# Editing a minibinder against a DUF4920 domain protein

The target was a DUF4920 domain-containing protein from Gemmatimonadota.

Target sequence: MRSALIASMPSLLVAMSCATVGGLRTEPLDRGVARRYSAPFDSVMTVVPAAVVSAGLDLKESQCYGDSLCVVIGTEGMTVGPSGNMGSMARVVVEATGDATIIRVLSRRRMANQVAAKEDYSLEILSQIEARLGLPHL

Starting binder: MYEEFREVLEKTRFEELSESDQRKLNEIIERYESRGRPGRAVFAVYQYLQQRAKSGGDGSEAAKRLLEALKRLFRRPPA

The two are predicted to dock like this:
Amino acid sequence: MRSALIASMPSLLVAMSCATVGGLRTEPLDRGVARRYSAPFDSVMTVVPAAVVSAGLDLKESQCYGDSLCVVIGTEGMTVGPSGNMGSMARVVVEATGDATIIRVLSRRRMANQVAAKEDYSLEILSQIEARLGLPHL
Amino acid sequence: MYEEFREVLEKTRFEELSESDQRKLNEIIERYESRGRPGRAVFAVYQYLQQRAKSGGDGSEAAKRLLEALKRLFRRPPA
Repeated sequence: MRSALIASMPSLLVAMSCATVGGLRTEPLDRGVARRYSAPFDSVMTVVPAAVVSAGLDLKESQCYGDSLCVVIGTEGMTVGPSGNMGSMARVVVEATGDATIIRVLSRRRMANQVAAKEDYSLEILSQIEARLGLPHL
Repeated sequence: MYEEFREVLEKTRFEELSESDQRKLNEIIERYESRGRPGRAVFAVYQYLQQRAKSGGDGSEAAKRLLEALKRLFRRPPA
């Protein structure tokens, strides 16, 4: 039986111009803006929550899979409010690669026609991570 | 940063959590500290508190207050 059946369902949701936390959670984990840092996984994991909150998102969920992969989702607002249900979301994937760490940030809008939606949480989150690690992103 | 995280847990409303919640958080912290994984401890504690805050039962307000204290720590500019 194909696991790709699950992947097909997210494609249909995108065609409907709606994004959800569940849809973002199930997107292939290799999507988004990627950066590699010469920093240990646990050092990066210590600063990721602060980077997401500093970028203006609330931490919605976080999940680790084994010892080398964690996924964090942030949303505008933690509770029902004017921007919380209508704002943008970001997924931060943190993956250990030997003695380095890869971070992939995928940004999505909850509603296609948001009037004043912020355009790019990905670069802001990555900038906050780099500042807290003291590293350039090159 | 992990030292400041521990300070917030110890000095800000940890005592208002139920004894069960305090025990669970201490177990999480000890598990990851003993493995040398403080970054994982930060995530696991935050995840636990989010679930407790969502539960709506006794102790959810204390979990919300501790979460807010952690969010204030996370929003400080890097030193």

Every structure and outcome here came from a prediction model, and none was measured in a lab.

## 1. V42I

V42I, in the binder's third helix, was predicted to be advantageous. Valine had rested against target P49, and isoleucine kept that contact while also reaching target T46, which binder M1 released. The extra carbon probably covered more of this target helix. The candidate became the parent sequence.

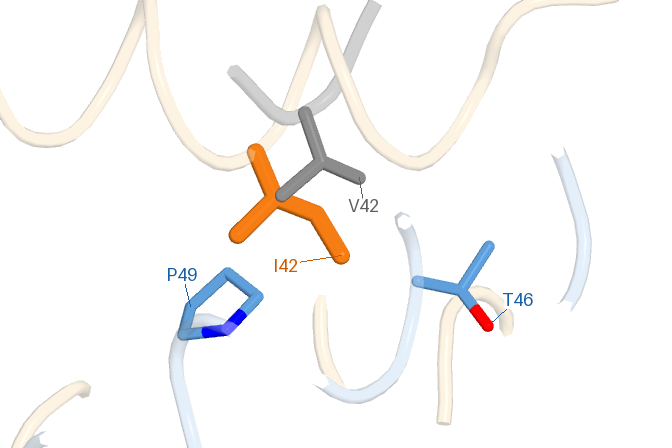
V42I beside target T46 and P49, with the old side chain in gray, the new one in orange and target residues in blue. Dashes in these pictures mark polar contacts in a single prediction; the discussion ignores those that don't recur across predictions.

## 2. P78F

P78F was predicted to be tolerated, with no gain. The proline in the binder's tail had lain against target A131 and R132. The binder now adopted a different pose, with phenylalanine on target P49, S62 and V72, a patch previously occupied by binder F43. The edit was not kept.

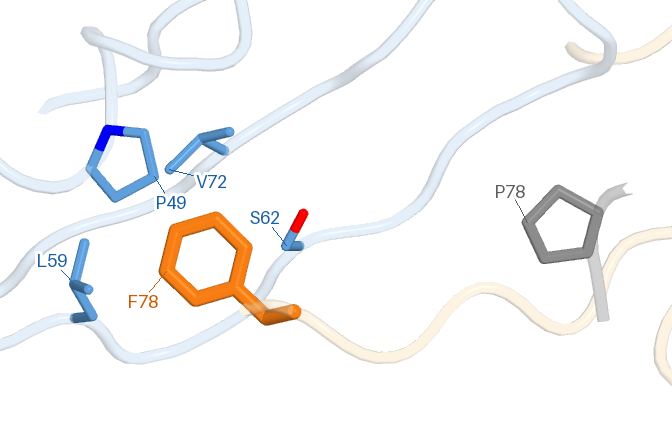
P78F near target P49, L59, S62 and V72, with the old binder overlaid on the new pose.

## 3. F43Q/Q47F

The calculation favored F43Q/Q47F, both in the third helix. F43 had filled a largely hydrophobic patch formed by target M45, V48, P49, L59, S62 and V72. Glutamine retained P49 and hydrogen-bonded to S62. One turn along, Q47 had only grazed the target, whereas F47 lay across its strand from L59 to S62. That new packing may have outweighed the loss at 43, though the edits were not separated. Both were carried forward.

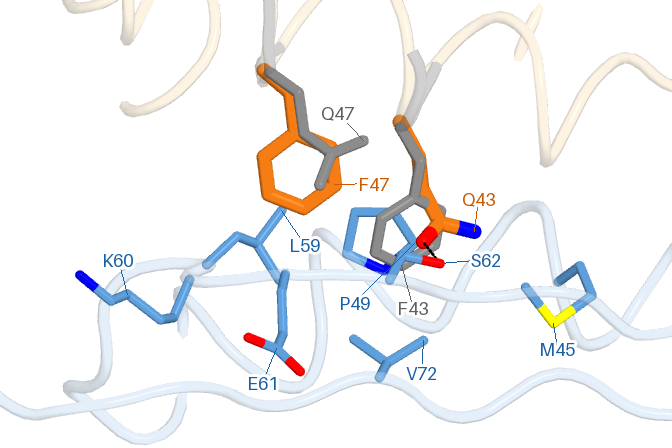
F43Q/Q47F with target M45, P49, L59 to S62 and V72.

## 4. G39L/F47W

G39L/F47W was predicted to be severely damaging, and the model could not place the binder reliably. G39 had sat at the edge of contact with target M45 and T46, where leucine might not fit. Tryptophan might also have been too large for the strand site of F47. Either could have been responsible, and both were dropped.

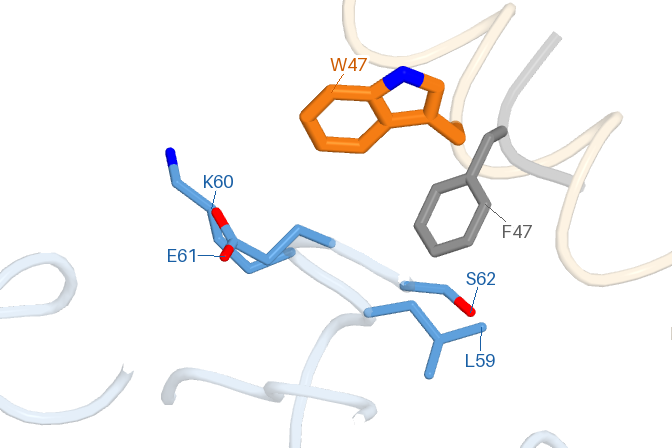
F47W beside target L59, K60, E61 and S62.

## 5. G39M/Y46F/R75Q/P78K

This candidate, G39M/Y46F/R75Q/P78K, was predicted to bind far worse and was discarded. No dependable pose emerged. In the parent sequence, Y46 had touched target L59, R75 had touched V53, and P78 had touched A131 and R132. Lysine at 78 could have repelled that arginine, and position 39 had again received a bulky side chain, but no single cause was isolated.

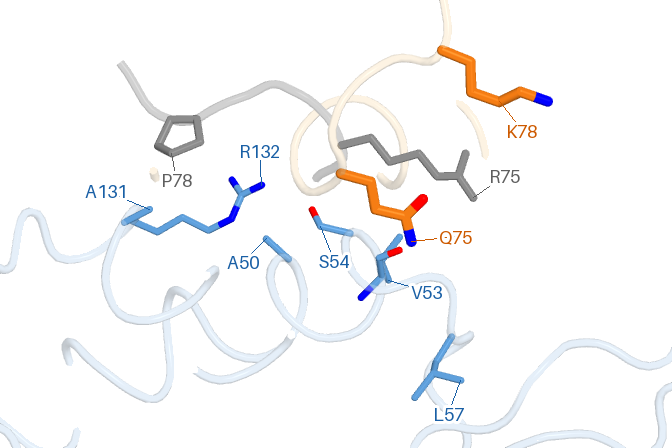
R75Q/P78K overlaid on the earlier pose, near target A50, V53, S54, L57, A131 and R132.

## 6. E3R/R37A/P38H/A44Q

E3R/R37A/P38H/A44Q was expected to help. Loop residue R37 gave up its salt bridges to target D42 and D67, leaving alanine only brushing D42. Histidine, like the proline before it, skimmed target T46, and positions 3 and 44 made no consistent contact. Binder G39 gained a backbone hydrogen bond to T46, while I42 lost its contact there. The start of the third helix may have settled differently, though no edit could be credited alone. This became the parent sequence.

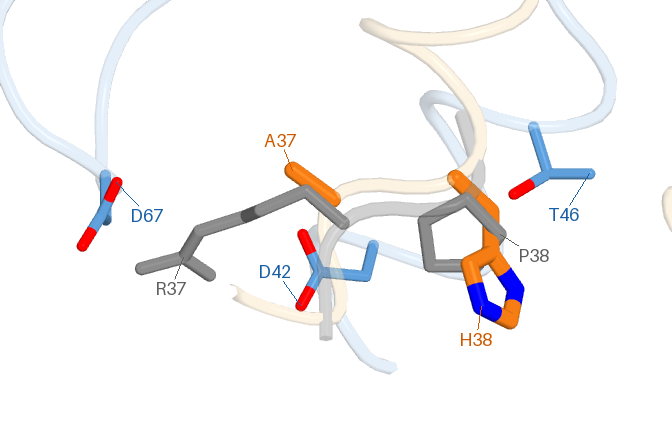
R37A/P38H near target D42, T46 and D67.

## 7. R40Q

R40Q was strongly disfavored by the calculation and was not adopted. From the third helix, arginine had leaned on target C64, hydrogen-bonded to the G66 backbone and formed a salt bridge with D67. With glutamine, the placement became uncertain. With R37 already gone, this parent sequence may have depended on the remaining charge pair.

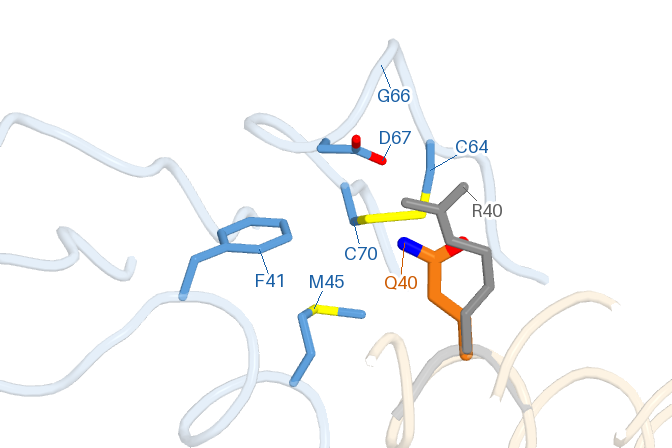
R40Q overlaid on the earlier pose, near target F41, M45, C64, G66, D67 and C70.

## 8. V8T/R40Q/Q43L

V8T/R40Q/Q43L was predicted to bind far better. Q40 lacked the salt bridge, but kept the contacts with target C64 and G66 and added C70. L43 exchanged the hydrogen bond to target S62 for nonpolar packing against P49, L59 and V72. Binder H38 and G39 gained backbone hydrogen bonds to target D42, while F74 lost one to S54. Position 8 made no lasting contact.

Because R40Q alone had been predicted to hurt, its effect evidently depended on the accompanying edits. Leucine refilling the hydrophobic patch was the likeliest explanation, although V8T was not tested separately. All three entered the parent sequence.

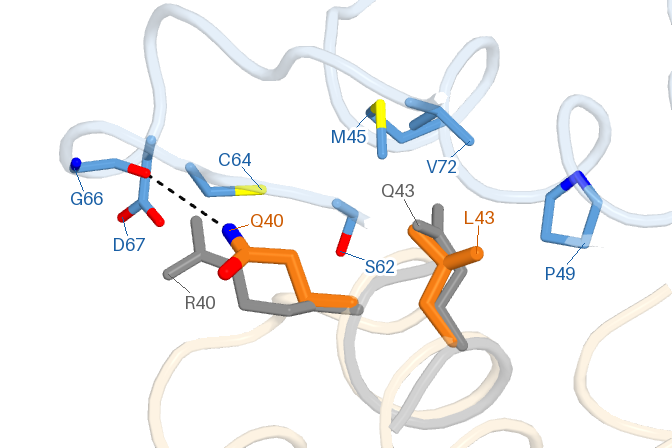
R40Q/Q43L with target M45, P49, S62, C64, G66, D67 and V72.

## 9. L25I/S60A

L25I/S60A was expected to hurt badly. Neither position, in the second and fourth helices respectively, held a contact with the target. Even so, binder Q40 lost its hydrogen bond to target G66, and binder Y46 and Q50 lost theirs to target D58, while F74 regained its bond to S54. An indirect shift in the binder's helices was possible. The pair was rejected.

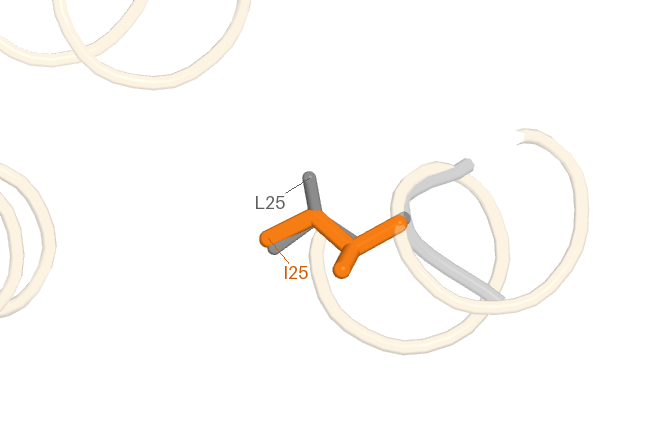
L25I, with no target residue close enough to draw.

## 10. A37V/L43E

The calculation disfavored A37V/L43E. Valine made firmer contact with target D67 than alanine had. Glutamate hydrogen-bonded to target S62 but abandoned leucine's packing on P49, L59 and V72, and binder F74 recovered its bond to S54. Placing a charge against a nonpolar patch was the more plausible cost. Neither edit was retained.

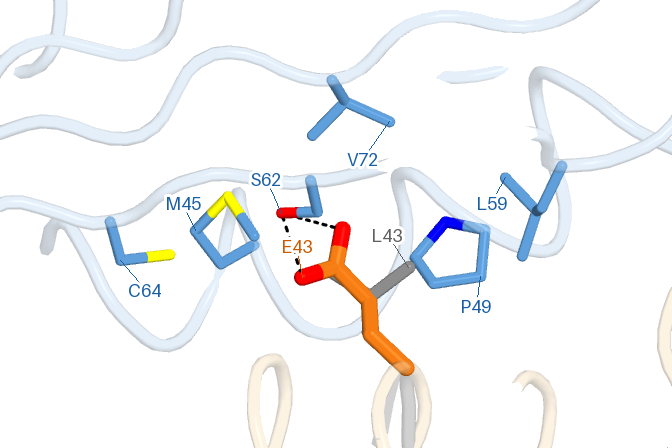
L43E among target M45, P49, L59, S62, C64 and V72.

## 11. R72A

R72A was predicted to be tolerated. Neither side chain at this fourth-helix position engaged the target consistently, so the charge appeared dispensable. The parent sequence stayed as it was.

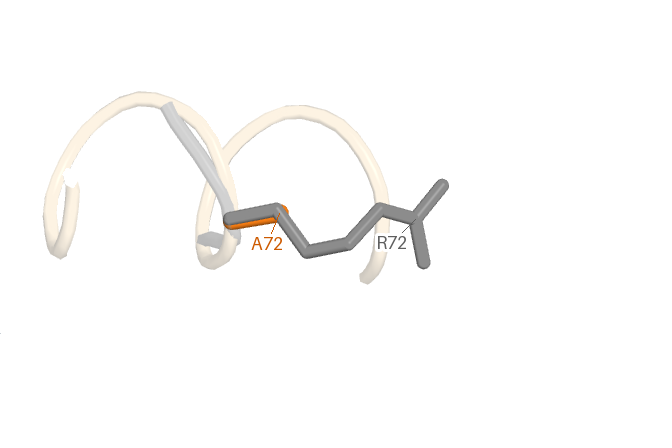
R72A, with no target residue within drawing range.

## 12. L25I/R31E

L25I/R31E was expected to make little difference and was not kept. Both second-helix positions stayed off the interface. Binder H38 gained a hydrogen bond to target D42, and K71 a salt bridge to D58, without predicted benefit. Tolerance of L25I here cast suspicion on S60A in candidate 9, without proving it responsible.

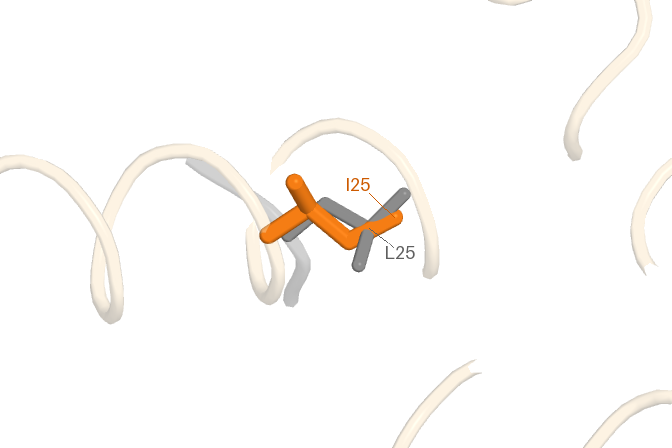
L25I, shown without any nearby target residue.

## 13. I29F/E68A

The calculation was indifferent to I29F/E68A. These positions, in the second and fourth helices, had no stable target contact before or after. A hydrogen bond appeared between binder Q40 and target D67, but the parent sequence was not displaced.

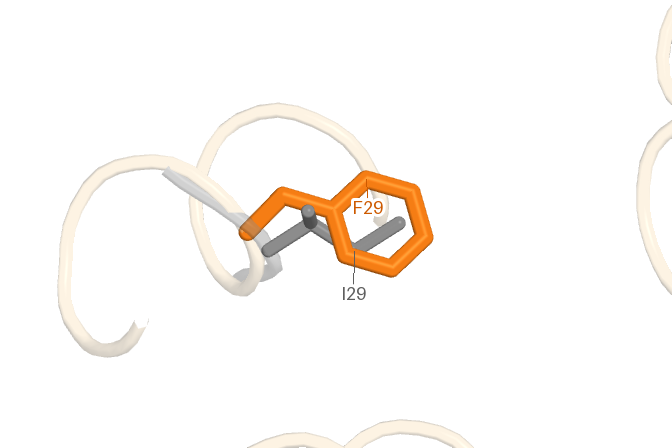
I29F, too far from the target for its residues to be drawn.

## 14. R6K/I29F/S55A

R6K/I29F/S55A was predicted to bind about as well as the parent sequence, which was retained. None of these sites, spread over the first three helices, gripped the target. The bond from binder Q40 to target D67 recurred, again with no evident advantage.

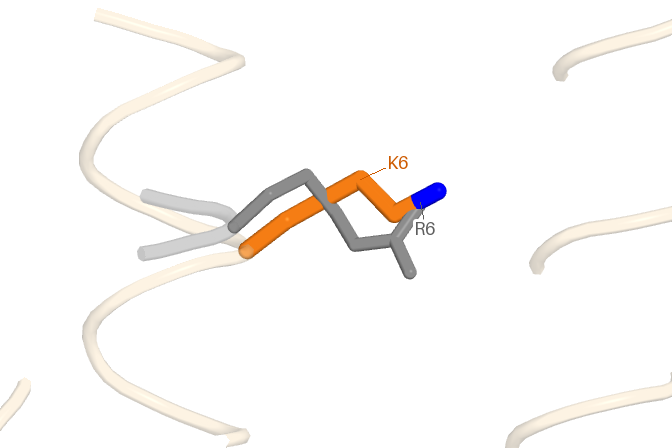
R6K, with no target residue close by.

## 15. F47L

F47L was predicted to be highly damaging and was dropped. Phenylalanine had spanned target L59 to S62, and with leucine the model found no convincing arrangement. This single edit suggested that hydrophobicity alone was insufficient, and that the strand suited a broad, flat ring.

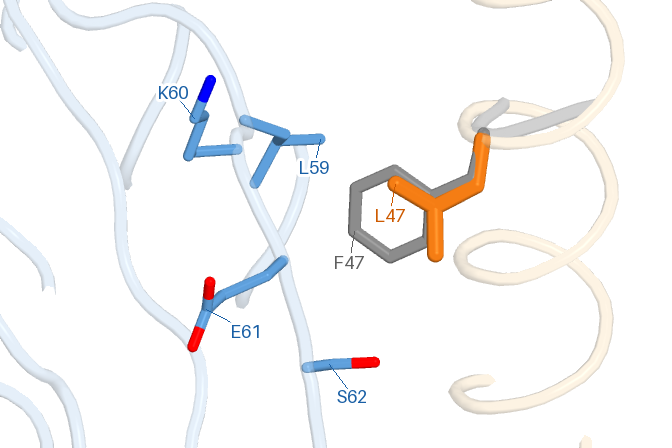
F47L overlaid on the earlier pose, beside target L59, K60, E61 and S62.

## 16. E16D

E16D was expected to be neutral. It shortened an acidic side chain in a binder loop that had no regular contact with the target. It was not carried forward.

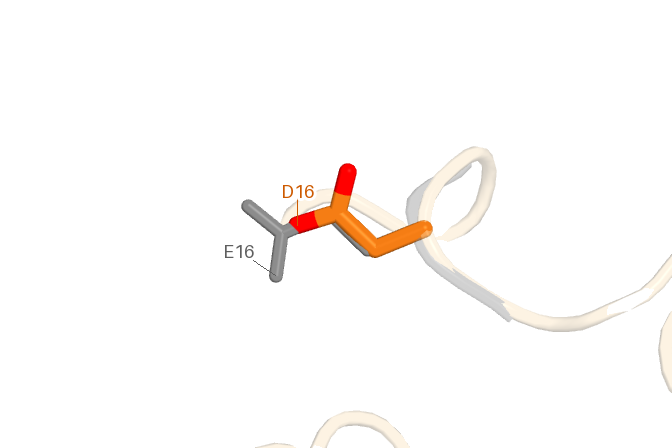
E16D, with no target residue near enough to show.

## The final design

Candidate 8 was the best overall, with a confidently modelled interface and far better predicted binding than the start. It carried E3R/V8T/R37A/P38H/R40Q/V42I/F43L/A44Q/Q47F.

Final binder: MYREFRETLEKTRFEELSESDQRKLNEIIERYESRGAHGQAILQVYFYLQQRAKSGGDGSEAAKRLLEALKRLFRRPPA

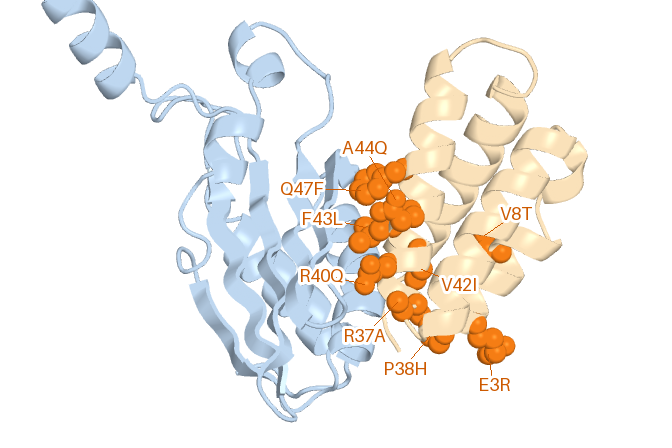
The final complex, with the target in pale blue, the binder in pale orange and side chains changed from the start as orange spheres.

## What this target wants from a binder

The predictions favored a hydrophobic core on the binder's third helix: isoleucine at 42 against target P49, leucine at 43 against P49, L59 and V72, and phenylalanine at 47 across L59 to S62. The unchanged F74, R75 and P78 extended the interface over target A50, V53, A131 and R132.

Polar contacts surrounded that core. Binder H38 and G39 made backbone hydrogen bonds to the target helix carrying D42 and T46, Y46 and Q50 bonded to target D58, and R35 paired with target D67. Position 40 needed a long polar side chain reaching the target's G66 backbone, with glutamine favored only in the company of L43 and T8.

The calculations argued against leucine at 47. Less certainly, because other edits came with them, they disfavored bulk at 39, glutamate at 43, tryptophan at 47 and alanine at binder position 60. Candidates edited only away from the interface brought no predicted gain.